Scientist: The target is an EfeO-type cupredoxin-like domain-containing protein from Actinomycetes: MKTVHALLLALLVLAGCSATPQASPPAEPLVLRLSVEQASPQRVEAVRGQAVELTVTSEQPVDVHVHGIDVLAKAESGKPAVLKFTVDRTGTFDVEAHPDTLLVQLVVR

The starting binder is a nanobody: EVQLVESGGGVVQPGGSLRLSCVASRIDFSSEAMAWYRQTPGNQRDWLATILSSGELFYADSVKGRFTVSRDNAKNTVYLQMNSLRPEDTALYYCRDLFSDYWGQGTLVTVSS

Computed backbone of the complex, before any changes:
Amino acid sequence: MKTVHALLLALLVLAGCSATPQASPPAEPLVLRLSVEQASPQRVEAVRGQAVELTVTSEQPVDVHVHGIDVLAKAESGKPAVLKFTVDRTGTFDVEAHPDTLLVQLVVR
Amino acid sequence: EVQLVESGGGVVQPGGSLRLSCVASRIDFSSEAMAWYRQTPGNQRDWLATILSSGELFYADSVKGRFTVSRDNAKNTVYLQMNSLRPEDTALYYCRDLFSDYWGQGTLVTVSS
Repeated sequence: MKTVHALLLALLVLAGCSATPQASPPAEPLVLRLSVEQASPQRVEAVRGQAVELTVTSEQPVDVHVHGIDVLAKAESGKPAVLKFTVDRTGTFDVEAHPDTLLVQLVVR
Repeated sequence: EVQLVESGGGVVQPGGSLRLSCVASRIDFSSEAMAWYRQTPGNQRDWLATILSSGELFYADSVKGRFTVSRDNAKNTVYLQMNSLRPEDTALYYCRDLFSDYWGQGTLVTVSS
């Protein structure tokens, strides 16, 4: 009965290197509609691994780019760009309609 | 102005089912993303489910497998089918258009044991 304690302590030491607590990303997706013509850039918070869907409208043909993760789509009159992605690291990621229209900054935590 | 009207709430026993409806007006509903929330007496408004304009679906873990969201764009309506209801599902249920600040007024669901 007394020798069992040594074995349990050894097992606890090995198990003590188990995964650090990490909050699961929210299941709620981040869903945004953005307009190139009415761009008013804001910072929008997201969580690492959160599903993101951006819908970007434009009266002119444009390329839409999520910098840092290189997600691209095209928008034109009557055909919005729809960008679906996750971001697997923390940081600030610019969403731009080329050449120089900032739509939003995603602040991923 | 966007208008959302929820209906279908009521009193049901544990294990029962209800289907909620939310009718939207004054928007191009087919391009909107819609979501369901609930609020308990403790003043918490909890996200339950989202349906994107594409039909893609997202669920909170607490309702996954029991609740199903769907839409009928011809009727400007989003639905929440609730199965296997529990007393903790008792709440005021809201639909929301995710691109506007508009919410419905809510429909009450009571699951009494």

Where do they meet?

Colleague: At target strand residues V31, L32, R33, E53, T55, V82 and K84, and loop residues A27, E28, P29 and A51. Numbering is sequential along each chain, with no antibody scheme. However plausible, every structure and binding effect here is computed, not measured.

Scientist: The first trial pairs binder replacements S31Y in CDR1 and S54Y in CDR2. Upgrade or downgrade?

Colleague: A predicted downgrade. S31 made a backbone hydrogen bond to target R33, and S54 grazed target K84. The variant has no reliable pose; either ring might crowd the interface.

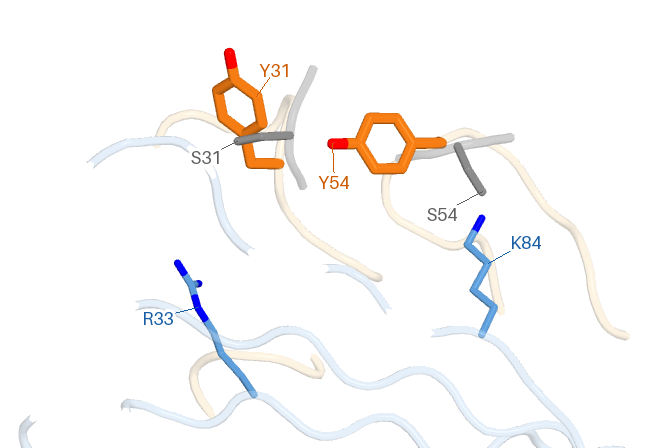
S31Y and S54Y near target R33 and K84, with old side chains gray, new ones orange and target residues blue. The close-ups each come from a single predicted structure, whose polar contacts are dashed; a bond that most other predictions lack is treated as absent in the text.

Scientist: Does S31R with E56R, in CDR2, strengthen or weaken the complex?

Colleague: It is predicted to weaken it, leaving the pose uncertain. E56 sat near the like-charged target E53 but formed a salt bridge with target K84. Arginines could be repelled by K84 and by target R33.

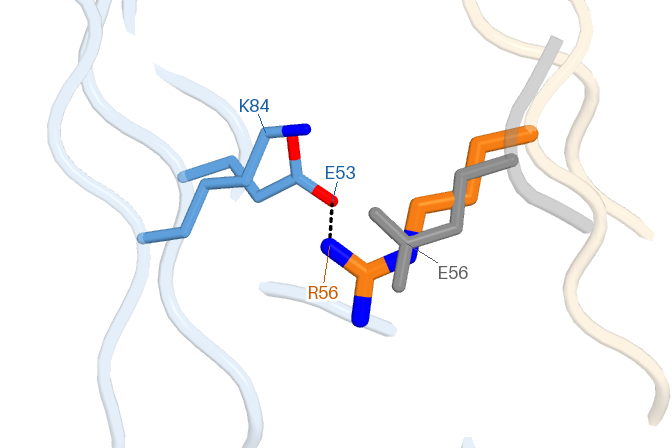
E56R with target E53 and K84.

Scientist: True or false: S31L with F58L, in CDR2, changes binding very little.

Colleague: False; predicted binding deteriorates, with no dependable pose. F58 lay against target P29 and A51. Leucine may cover them less well than a flat ring, though S31L could also be responsible.

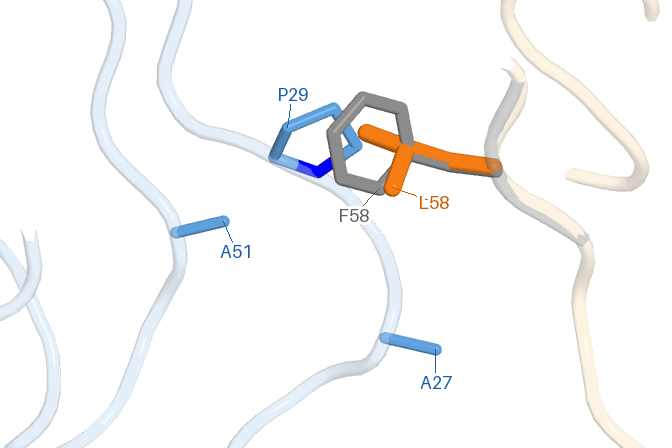
F58L laid onto the earlier pose, with target A27, P29 and A51.

Scientist: Suppose someone swapped in F99W, in CDR3. Would that be an upgrade?

Colleague: No, a predicted downgrade. F99 rested on target V31, L32 and R33. Tryptophan gives no clear pose, suggesting that its double ring fits this patch poorly.

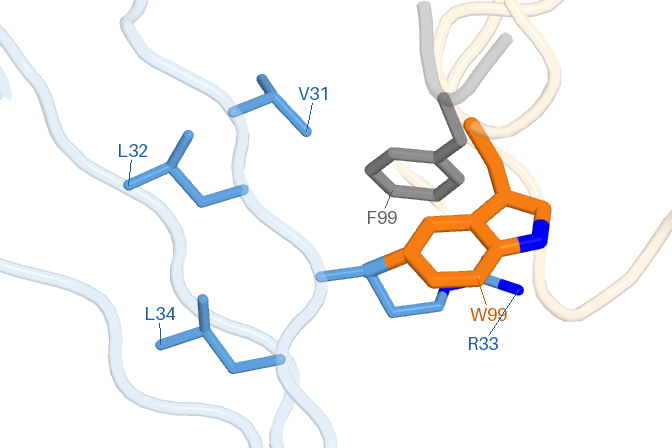
F99W with target V31, L32, R33 and L34.

Scientist: Is S31I with F58Y an upgrade or a downgrade?

Colleague: A predicted upgrade, and both carry forward. Y58 keeps the ring against target P29 and A51. I31 only brushes target R33, without the backbone hydrogen bond, and binder L52 loses target V31. These contacts don't explain the gain, or show which replacement supplies it.

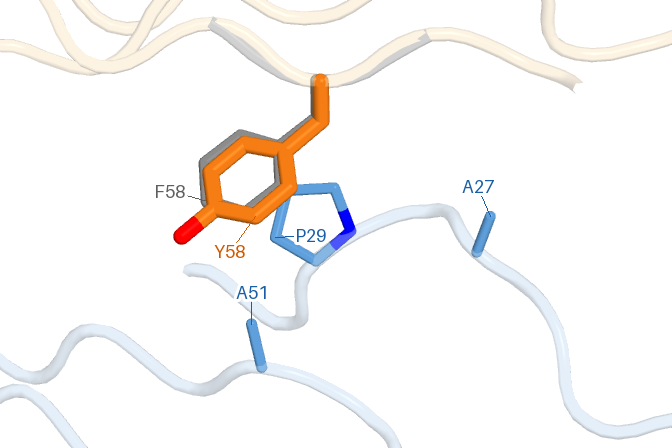
F58Y with target A27, P29 and A51, the old binder laid onto the new pose.

Scientist: Does L98A, in CDR3, strengthen or weaken the complex?

Colleague: Neither, by the prediction, so leucine stays. Alanine still touches target V31, suggesting that leucine's extra bulk adds little.

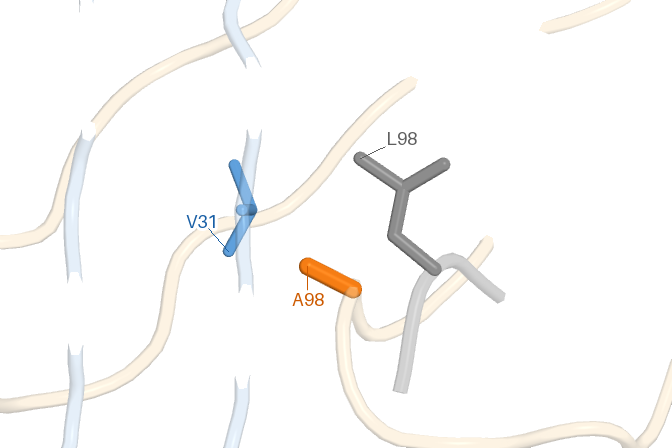
L98A with target V31.

Scientist: True or false: L52F with S53P, both in CDR2, changes little compared with the best design so far.

Colleague: True, as modelled, and neither is kept. L52 leaned on target E53, and F52 adds target P29 and V31, while P53 loses serine's faint touch on E53. The changes may offset each other, or both matter little.

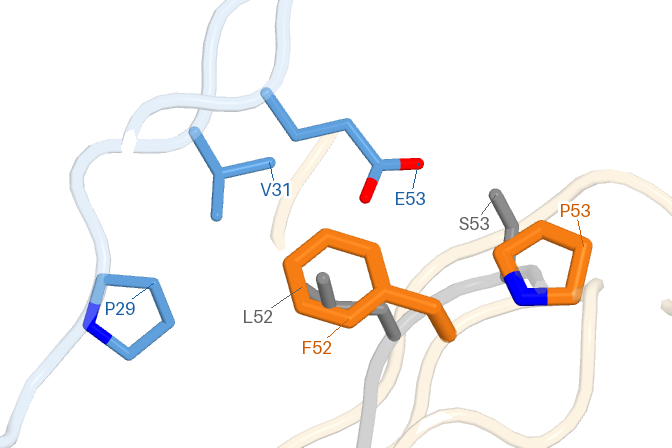
L52F and S53P with target P29, V31 and E53.

Scientist: Would swapping in L52I and E56I be an upgrade?

Colleague: No, a large predicted downgrade, without a trustworthy pose. I56 cannot form the salt bridge to target K84 and would put a hydrophobic group beside charges. Isoleucine's branching near the backbone might also disturb position 52, by target E53.

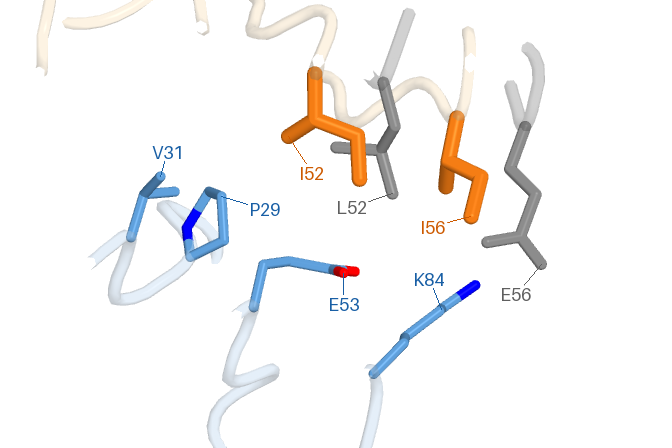
L52I and E56I with target P29, V31, E53 and K84.

Scientist: Upgrade or downgrade for E56S with F99Y?

Colleague: A predicted upgrade, and both join the best design so far. S56 gives up the salt bridge to target K84 but hydrogen-bonds to target E53, plausibly relieving charge repulsion. Y99 covers target V31, L32 and R33, where F99 had lost L32. The pose also shifts: binder L52 regains V31, and binder S54 hydrogen-bonds to E53. Neither replacement can take sole credit.

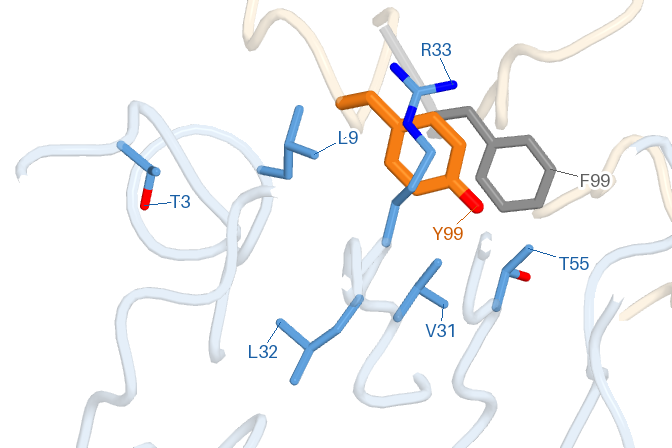
F99Y with target T3, L9, V31, L32, R33 and T55.

Scientist: Does A33W in CDR1, with T50N in CDR2, strengthen or weaken the complex?

Colleague: It greatly weakens the predicted complex, and no pose is convincing. Binder A33 skimmed target V31, and T50 skimmed P29 and V31. Tryptophan may not fit, or asparagine may be too polar for these hydrophobic neighbours.

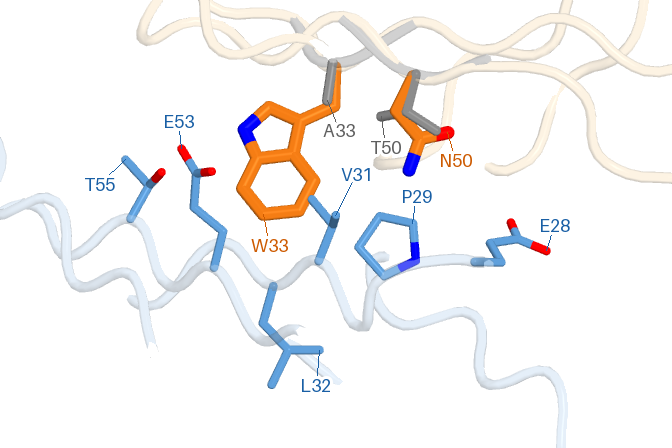
A33W and T50N laid onto the earlier pose, with target E28, P29, V31, L32, E53 and T55.

Scientist: True or false: S54D with Y58K makes little difference.

Colleague: False; predicted binding deteriorates sharply, and the pose is unresolved. S54 and Y58 were both hydrogen-bonding to target E53, while touching target V82 and P29 respectively. Aspartate could repel E53, and lysine lacks the ring that covered P29.

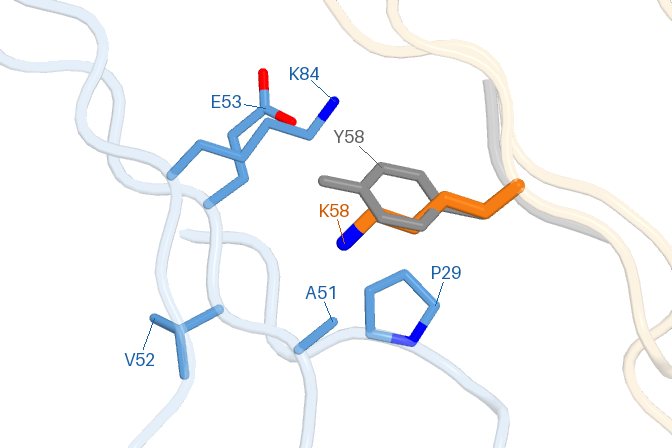
Y58K laid onto the earlier pose, with target P29, A51, V52, E53 and K84.

Scientist: Suppose we take L52F with Y99F. An upgrade?

Colleague: No, a steep predicted downgrade, with no secure pose. L52 touched target V31 and E53, and Y99 covered target V31 to R33. Both phenylalanines were tolerated earlier, so the shifted pose may be less accommodating, or the lost hydroxyl may matter.

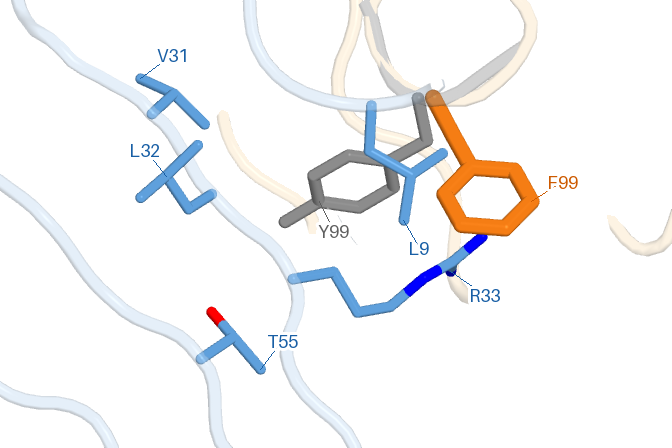
Y99F laid onto the earlier pose, with target L9, V31, L32, R33 and T55.

Scientist: Is S56R with Y99F an upgrade or a downgrade?

Colleague: A large predicted downgrade, again without a reliable pose. Arginine replaces the small serine bonded to target E53 and could repel target K84. Y99F recurs, which casts suspicion on it without isolating it.

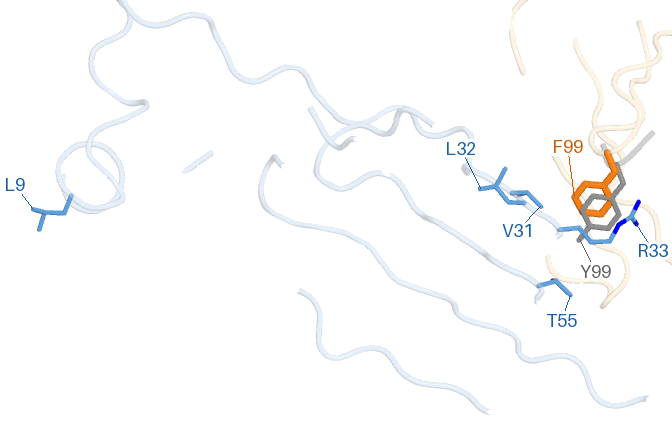
Y99F with target L9, V31, L32, R33 and T55.

Scientist: Does S56Y with Y58N strengthen or weaken the complex?

Colleague: It is expected to weaken it considerably, and the placement is uncertain. Both original residues hydrogen-bonded to target E53. Tyrosine may be too large at 56, and asparagine too small and polar to cover target P29.

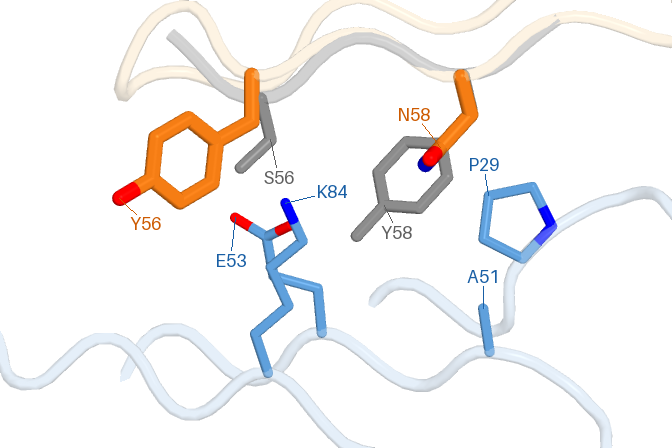
S56Y and Y58N laid onto the earlier pose, with target P29, A51, E53 and K84.

Scientist: True or false: L52I with R96F, in CDR3, hardly changes binding.

Colleague: False; predicted binding falls steeply, with no clear pose. Isoleucine may sit poorly where leucine met target V31 and E53. R96 had no lasting target contact, but replacing it could alter the loop's shape.

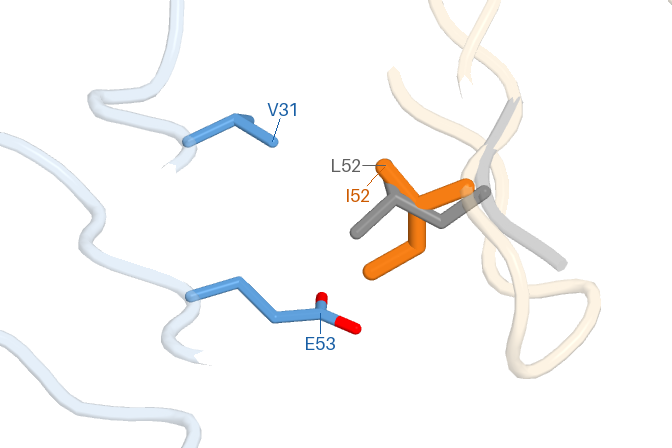
L52I laid onto the earlier pose, with target V31 and E53.

Scientist: Would L52P alone be an upgrade?

Colleague: Yes, a large predicted upgrade, and it is kept. Proline stays against target E53 but loses V31, so its own contacts don't explain the gain. Its ring restricts the backbone, perhaps holding CDR2 in a shape that presents S54, S56 and Y58 well.

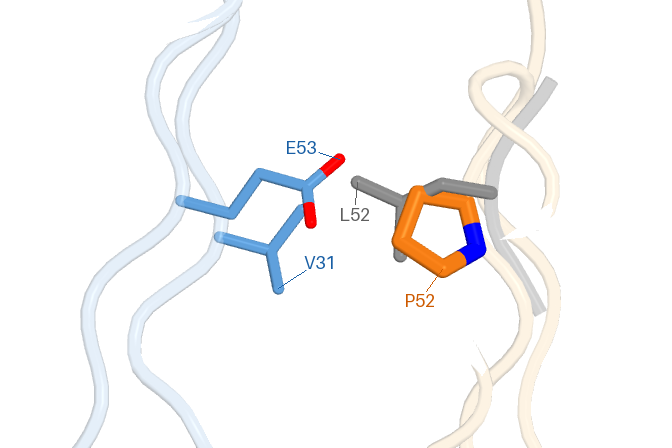
L52P with target V31 and E53.

Scientist: Which design is best overall?

Colleague: The one carrying S31I, L52P, E56S, F58Y and F99Y. It is predicted to bind far better than the start, with a confidently modelled interface: EVQLVESGGGVVQPGGSLRLSCVASRIDFSIEAMAWYRQTPGNQRDWLATIPSSGSLYYADSVKGRFTVSRDNAKNTVYLQMNSLRPEDTALYYCRDLYSDYWGQGTLVTVSS

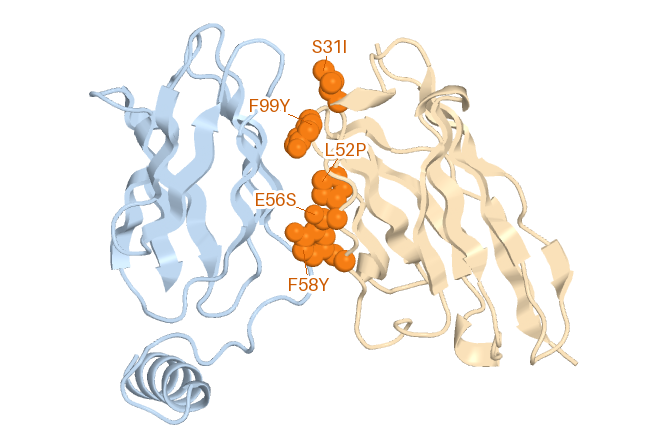
The final complex, with the target pale blue, the binder pale orange and side chains that differ from the start as orange spheres.

Scientist: What does this target want from a binder?

Colleague: The predictions favor proline at binder position 52 and neutral hydroxyl groups around target E53. S54, S56 and Y58 all hydrogen-bond to it, with S56 also bonding to target K84 and S54 touching V82.

They favor tyrosine rings at 58, over target P29, and at 99, over target V31 to R33. In CDR1, I31 makes a backbone hydrogen bond to R33, and E32 supplies a negative charge for a salt bridge with it. Binder T50 rests on P29, while framework W47 covers target A27 to P29 and Y37 hydrogen-bonds to E28. Those last three and E32 were never varied alone.

The predictions argue against tryptophan at 99. More tentatively, since these came in pairs, avoid charged or bulky residues at 54 and 56, isoleucine at 52, and losing the ring at 58.